Designing a minibinder for bacterial heat shock protein 15

How can a small helical protein grip a surface rich in charged and polar side chains? The site on heat shock protein 15 consists mostly of strands and loops, where acids and bases surround a few valines and glycines. A binder must cover the nonpolar patches while replacing the hydrogen bonds that polar groups lose as water leaves.

The target sequence is MSNSEKIRLDKWLWAARFYKTRNIAKEAIDGGKVHLNGQRCKPGKEPRVGDVIKLRAGWDERVVEVKALSDKRQKADLAQQLYEETAESIQAREEAAENRKALRGAMPRPDHRPDKKQRRELLKHKSDY

The starting binder, 88 residues long, is SIPELQAEIRRLLEIIEQLIELAENLPGLSEADREWIALQREQRREIKEGAEQAETEEDYRTALEMARVILRRLIRFFIRKAEEAAQQ

Here is the predicted structure of the unmutated complex.
Amino acid sequence: MSNSEKIRLDKWLWAARFYKTRNIAKEAIDGGKVHLNGQRCKPGKEPRVGDVIKLRAGWDERVVEVKALSDKRQKADLAQQLYEETAESIQAREEAAENRKALRGAMPRPDHRPDKKQRRELLKHKSDY
Amino acid sequence: SIPELQAEIRRLLEIIEQLIELAENLPGLSEADREWIALQREQRREIKEGAEQAETEEDYRTALEMARVILRRLIRFFIRKAEEAAQQ
């Protein structure tokens, strides 16, 4: 007999430790940072085991499959049992982290002036906040 | 580009539809198999809706990414079924 517990998406995301508080999870969902099975959704949407969630938290973008439902926020190793991140998602995050590290190493040093083109490119990457 | 994303999403959803139809017609499906296949069909429908309602390039990229997840699941399902048959 399956566990038919109904859990709001915002609570599940918080229980899985993707967001620090439930209110932060609600804000992420309302802000379009979370897609459920390819759709924008509301914080009260109820995920099912097997659903696929794309989410953005800080620098990280993850695609996870729901493996279990719980409304309790437990220790990290137990929370990790609620989902499985796709191999493609893990690889993409690792590549993005390497790109950020490489970009940081390519930035001009304080005693070295970039030319005008390089400065414009650097500001373009840093200016969107 | 959005037209390219739309075309690829349509192509993948058609392949997914064909694979779901093949899966539904396999002999000897367990109840768990049938439920799992039904979930893939429902998720295909939801991805199609997401693409039809997409407003931004990110929405289209997300729909494409989700279609790829479903496609990979179906491929793994058929590989498992072929391996099970070979062990008979």

All structures and binding outcomes here are computed, and none has been checked by experiment. Each variant changes the baseline, the best binder so far. Residues belong to the binder unless marked as the target's.

Problem. True or false: Gln43Phe + Gly50Gln is predicted to outperform the baseline.

Solution. False, it is predicted to do far worse. In helix 2, Gln43 hydrogen-bonds to target Asp51 and the backbone of target Gly50, while the binder's own Gly50 grazes target Gly38 and Gln39. Both replacements add bulk, but the variant cannot be placed reliably, so neither can be singled out.

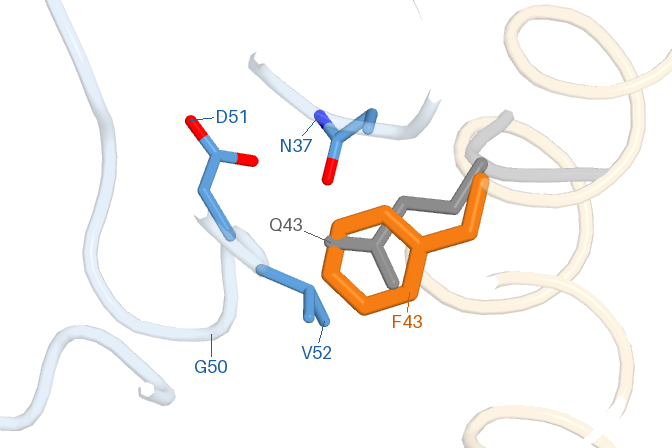
Gln43Phe laid onto the baseline pose near target Asn37, Gly50, Asp51 and Val52, with the old side chain gray, the new one orange and the target blue. In every panel, a dashed line is a polar contact in that particular model; some don't hold up in repeat predictions, and the text doesn't count them.

Problem. Does Gln43Phe + Ile70Arg strengthen or weaken the predicted complex?

Solution. It strengthens it. Phe43 trades glutamine's hydrogen bonds for a ring lying against target Asn37, Arg48, Gly50 and Asp51. In helix 3, Ile70 had no lasting contact, whereas Arg70 hydrogen-bonds to the backbone of target Gly50. Arginine plausibly takes over the backbone bond that glutamine gives up, though the credit cannot be divided. Both changes enter the baseline.

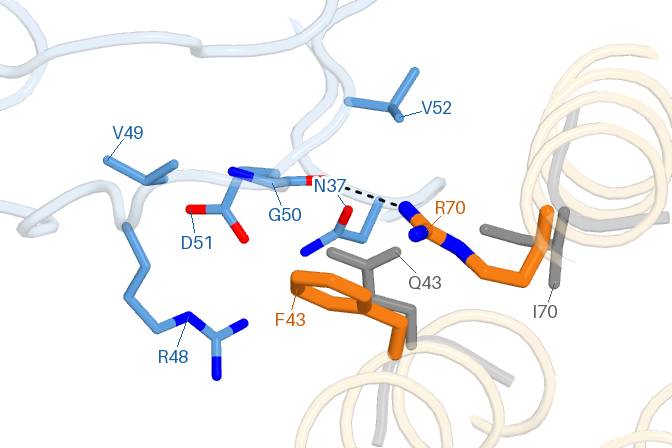
Gln43Phe + Ile70Arg with target Asn37, Arg48, Gly50 and Asp51.

Problem. True or false: Glu65Gln makes the binder weaker in the model.

Solution. False, it is predicted to become stronger. Glu65, in helix 3, forms a salt bridge with target Lys54 but sits near the like charge of target Glu61. Neutral glutamine still hydrogen-bonds to the lysine and probably relieves that repulsion. Arg73 also gains a salt bridge to target Glu84. Gln65 is carried forward.

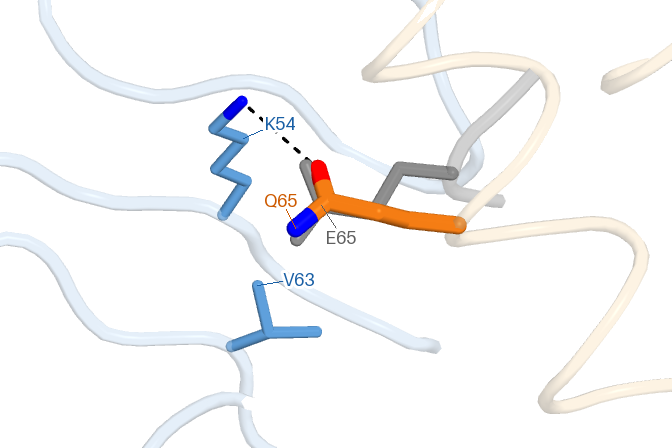
Glu65Gln with target Lys54 and Val63.

Problem. Can Glu58Lys + Arg70Met be ordered without an expected loss of binding?

Solution. No, predicted binding drops sharply. Lysine reverses the helix 3 charge that pairs with target Arg56, and methionine cannot donate Arg70's hydrogen bond to the target backbone. Either could matter, and no dependable structure emerges to decide between them.

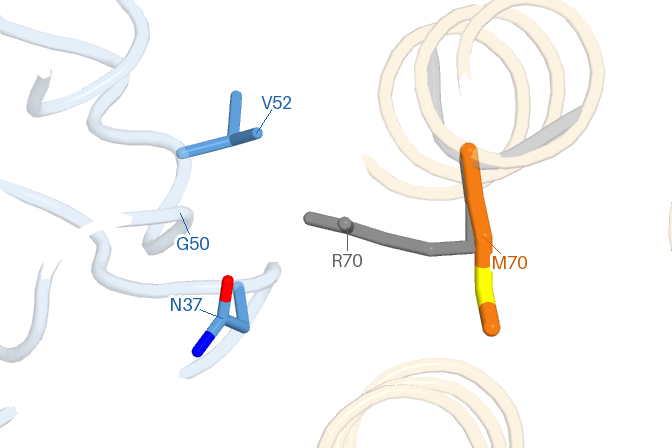
Arg70Met laid onto the baseline pose near target Asn37, Gly50 and Val52.

Problem. True or false: Glu42Lys + Phe43Leu + Glu46Tyr + Glu49Asp would beat the baseline in the model.

Solution. False, it falls far behind. Along helix 2, Glu42 and Glu46 both pair with target Arg48, and Glu49 hydrogen-bonds to target Gln39. The variant removes the first two acids, shortens the third and loses the Phe43 ring. Lys42 might repel the arginine, but the binder's placement is too uncertain to tell.

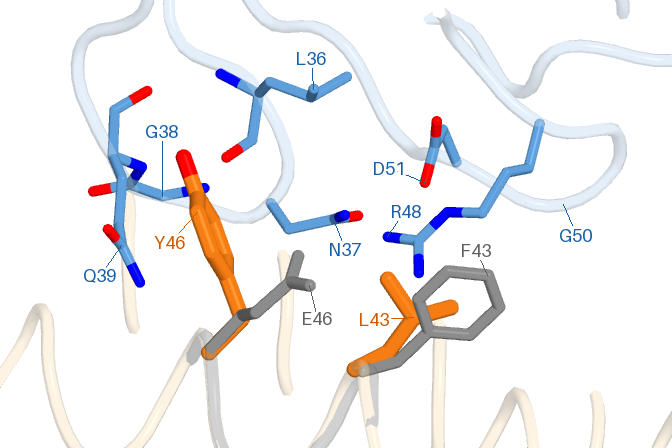
Glu46Tyr + Phe43Leu laid onto the baseline pose near target Asn37, Gln39, Arg48 and Asp51.

Problem. Is Gly50Gln alone expected to strengthen or weaken the complex?

Solution. The prediction is a much weaker complex. Where glycine only skimmed the target, glutamine presses on target Gly38. Hydrogen bonds from Glu46 and Glu49 to target Gln39 disappear, as does one from Thr62 to target Lys54. There seems to be too little room here, which could also explain the first variant.

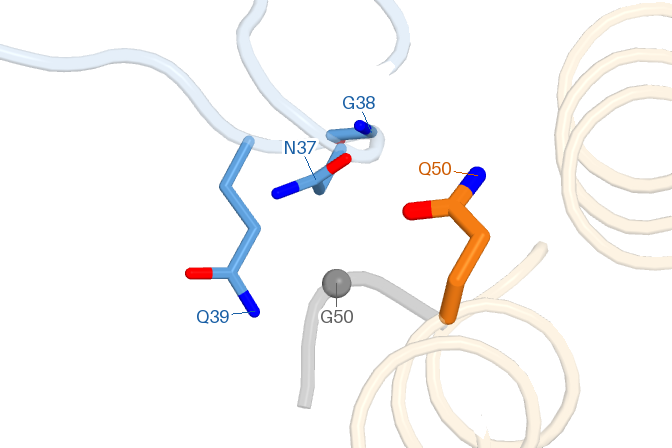
Gly50Gln with target Asn37, Gly38 and Gln39.

Problem. True or false: Glu46Ile + Glu49Lys + Met66Phe + Arg76Asp lowers predicted binding.

Solution. True, and by a wide margin. The changes remove the helix 2 acids that engage target Asn37, Gln39 and Arg48, and reverse the charge facing target Glu84. They also put a rigid ring where flexible Met66, in helix 3, covers target Gly38 and Val52. With no trustworthy model of the complex, the cause stays open.

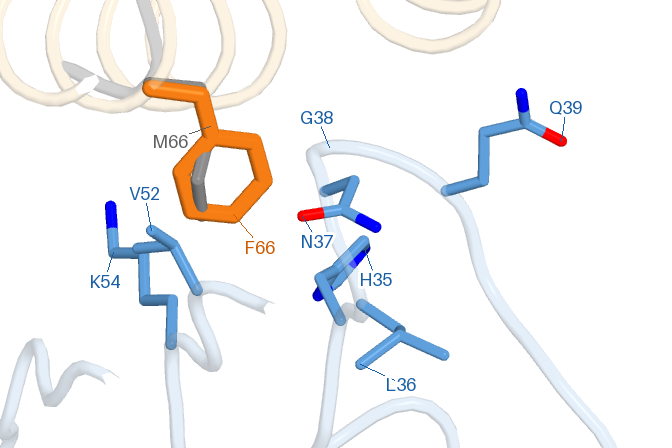
Met66Phe laid onto the baseline pose near target Asn37, Gly38, Val52 and Lys54.

Problem. Is Arg73Asp safe to order, as far as predicted binding goes?

Solution. No, a large loss is expected. Arg73, in helix 3, forms salt bridges with target Glu65 and Glu84. In this baseline's pose, aspartate would face those acids with a like charge, a plausible reason why the variant finds no convincing position.

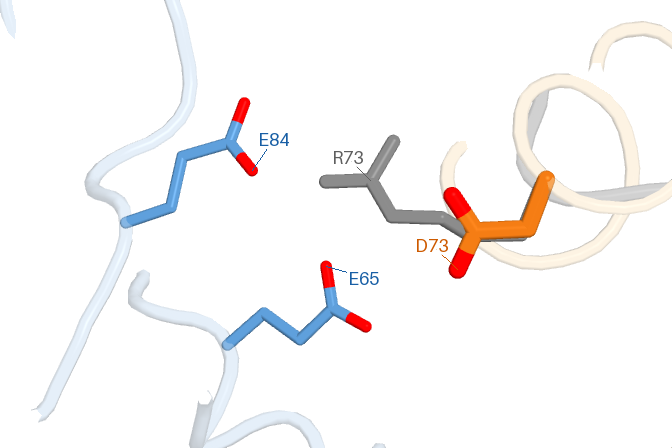
Arg73Asp laid onto the baseline pose near target Glu65 and Glu84.

Problem. True or false: Glu58Ile + Gln65Glu should outperform the baseline in the model.

Solution. False, it does far worse. Isoleucine cannot keep Glu58's salt bridge to target Arg56, and restoring the binder's Glu65 undoes an earlier gain. The complex is no longer modelled reliably. Since earlier designs could be placed with Glu65, the loss of Glu58 probably contributes.

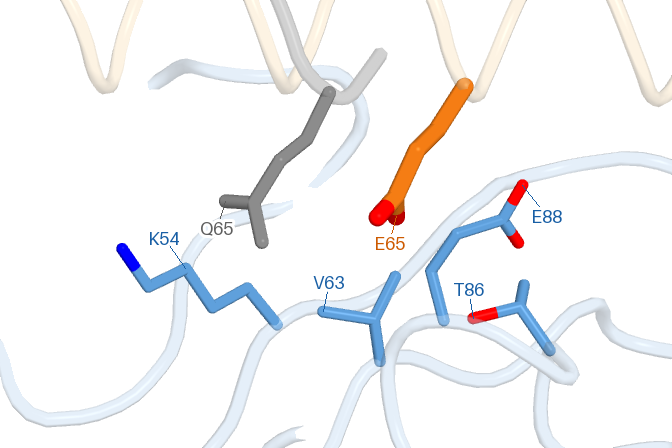
Gln65Glu with target Lys54, Val63, Thr86 and Glu88.

Problem. Does Phe43Tyr + Ile47Val + Glu49Leu + Arg73Trp strengthen or weaken the modelled complex?

Solution. It weakens it greatly. Leucine cannot hydrogen-bond to target Gln39, and tryptophan cannot form Arg73's salt bridges. The other changes add a hydroxyl to the Phe43 ring and trim a helix 2 residue that just brushes target Asn37. No credible arrangement results, so their shares are unknown.

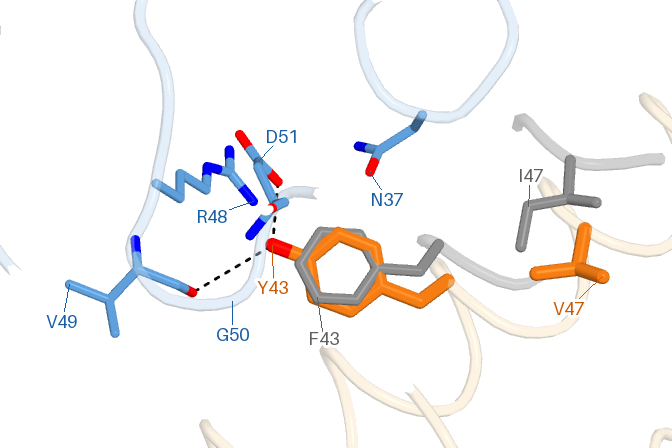
Phe43Tyr + Ile47Val with target Asn37, Arg48, Gly50 and Asp51.

Problem. True or false: Gln65Ile makes for a weaker predicted binder.

Solution. True, much weaker. Isoleucine gives up the hydrogen bond to target Lys54 and only grazes target Val52, Val63 and Thr86. The binder shifts, and Glu46 loses its hydrogen bonds to target Asn37 and Gln39. In this setting, the new nonpolar contact seems too slight to repay the losses.

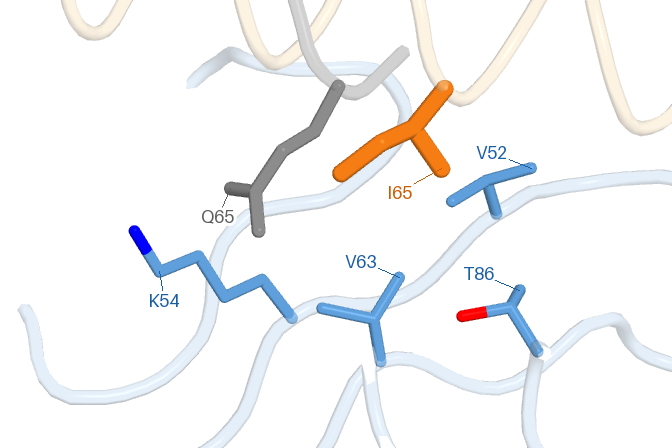
Gln65Ile with target Val52, Lys54, Val63 and Thr86.

Problem. Can Phe43Val + Glu58Pro + Arg70His + Arg72Glu be ordered without risking predicted binding?

Solution. No, it is expected to fall steeply. The binder adopts a different pose, with Val43 against target Gln81, His70 just reaching that residue, and Pro58 against target Ser4 and Glu5. Glu72 pairs with target Lys67, where Arg72 paired with target Glu88. Removing so many contacts together probably leaves too little to hold the original arrangement.

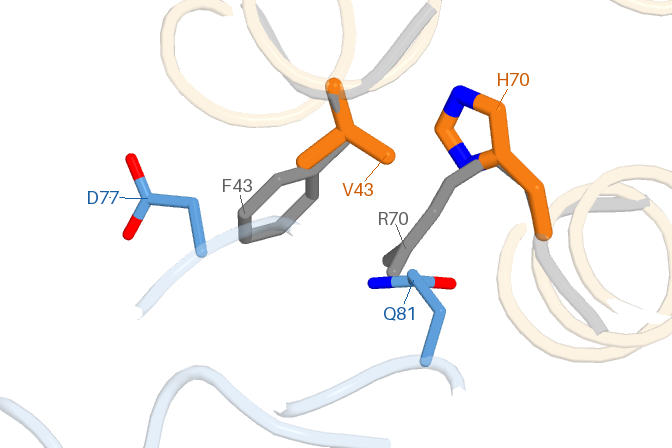
Phe43Val + Arg70His, with the old binder laid onto the new pose, near target Asp77 and Gln81.

Problem. True or false: Asp59Gln is predicted to improve on the baseline.

Solution. False, it is predicted to be far worse, and cannot be positioned with any certainty. Asp59, in helix 3, engaged target His35 and Arg40 in the starting design but has no persistent partner in this baseline. The contacts do not explain the result.

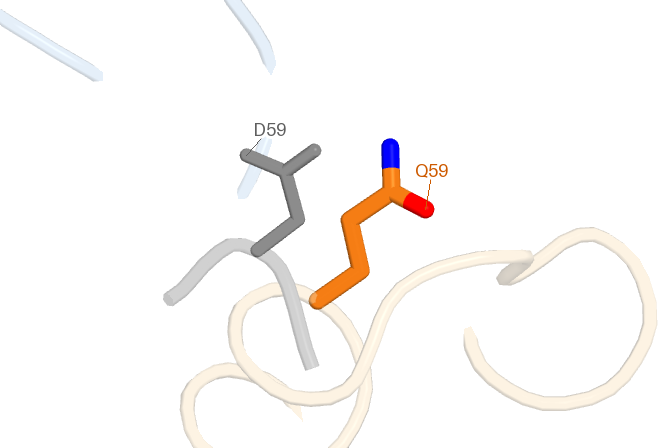
Asp59Gln, with no target residue close enough to be drawn.

Problem. Does Met66Tyr strengthen or weaken the computed complex?

Solution. It weakens it. Tyrosine keeps methionine's contacts with target Asn37, Gly38 and Val52 but loses target Lys54. Neighboring Gln65 also leaves that lysine for target Val63, Thr86 and Glu88. A flexible chain may fit this spot more easily than a ring.

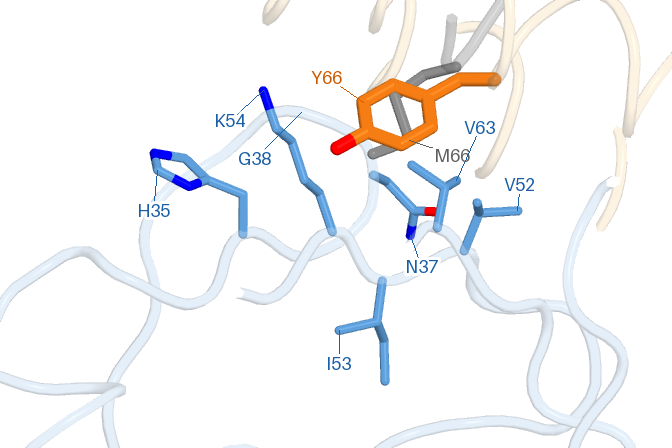
Met66Tyr with target Asn37, Gly38, Val52 and Lys54.

Problem. True or false: Phe43Leu alone reduces predicted binding.

Solution. True, severely. Phenylalanine rests against target Arg48, Gly50 and Asp51, while leucine hardly reaches them. Both are hydrophobic, so the ring's length and flat face are probably what count.

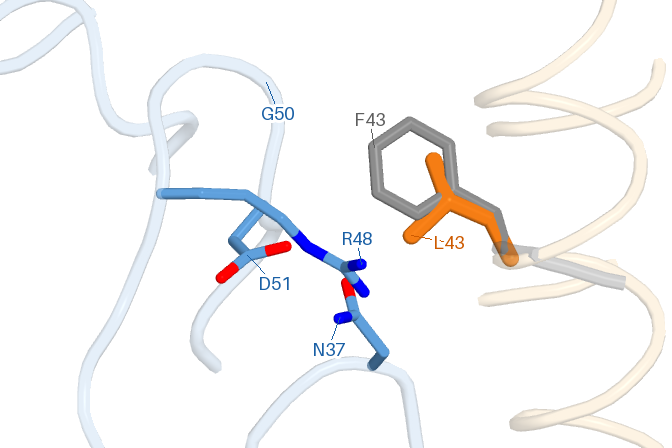
Phe43Leu, with the old binder laid onto the new pose, near target Asn37, Arg48, Gly50 and Asp51.

Problem. Can Phe43Tyr + Ile47Gln + Gln65Met + Arg72Asp be ordered with no expected cost to binding?

Solution. No, predicted binding drops. Tyr43 adds hydrogen bonds to target Gly50 and Asp51, and Met65 lies against target Lys54 and Val63 without glutamine's hydrogen bond. Gln47 and Asp72 find no regular partner, and the salt bridges to target Glu88 from Arg72 and to target Arg48 from Glu46 vanish. These losses apparently outweigh the gains.

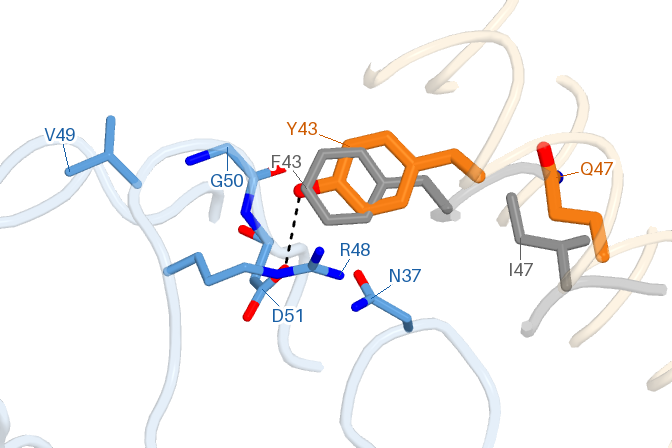
Phe43Tyr + Ile47Gln with target Asn37, Arg48, Gly50 and Asp51.

Problem. True or false: Gln18Phe + Thr62Phe + Gln65Ile + Arg73Asp would outperform the baseline in the model.

Solution. True, it is predicted to outperform it, and all four changes are kept. In helix 3, Thr62 touched and hydrogen-bonded to target Lys54, whereas Phe62 spreads over target Asn37, Gly38, Val52, Lys54 and Val63. The binder shifts, and Asp73 pairs with target Lys67, though it remains near target Glu65. Arg68 gains a salt bridge to target Glu88, while Glu46 loses its hydrogen bonds. Ile65 makes only glancing contact, and position 18, in helix 1, has no steady contact before or after. Gln65Ile and Arg73Asp were each very harmful alone, so context matters. Phe62 is a plausible source of the gain, but no variant isolates it.

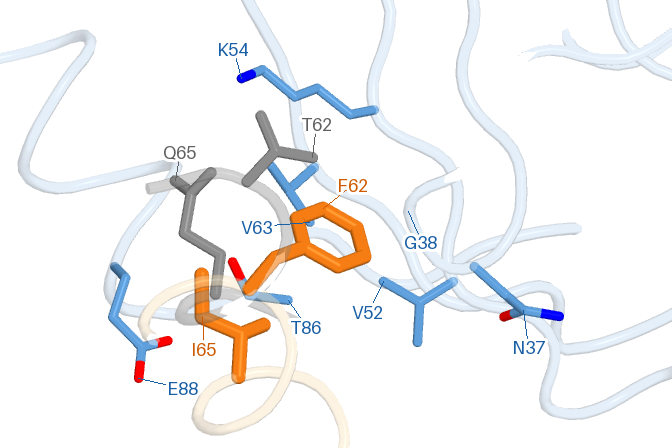
Thr62Phe + Gln65Ile with target Asn37, Gly38, Val52, Lys54, Val63, Thr86 and Glu88.

This variant is the best overall, with a confidently modelled interface and far better predicted binding than the start. It carries Gln18Phe + Gln43Phe + Thr62Phe + Glu65Ile + Ile70Arg + Arg73Asp.

Its sequence is SIPELQAEIRRLLEIIEFLIELAENLPGLSEADREWIALQREFRREIKEGAEQAETEEDYRFALIMARVRLRDLIRFFIRKAEEAAQQ

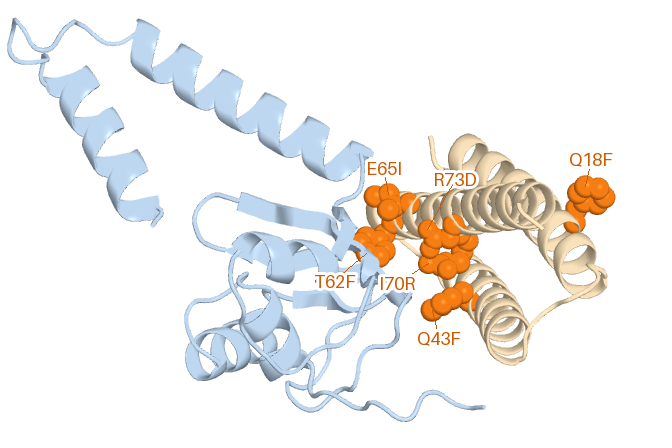
The final complex, with the target pale blue, the binder pale orange and side chains that differ from the start as orange spheres.

The predictions favor a nonpolar center on helices 2 and 3. Position 43 suits a flat aromatic ring against target Arg48, Gly50 and Asp51. Phe62, flexible Met66 and Val69 together cover target Val52 and its surroundings, while Arg70 supplies a long hydrogen-bond donor to the backbone of target Gly50.

Around that center, they favor complementary charges: Glu42 and Glu46 for target Arg48, Glu58 for target Lys54, and Arg68, Arg72 and Arg76 for target Glu88, Glu65 and Glu84. Positions 65 and 73 depend on the pose. Glutamine and arginine suit the earlier one, while isoleucine and aspartate succeed only within the final combination. The predictions argue against leucine at 43, tyrosine at 66, glutamine at 59, and crowding the target's Gly38 loop with glutamine in place of the binder's Gly50.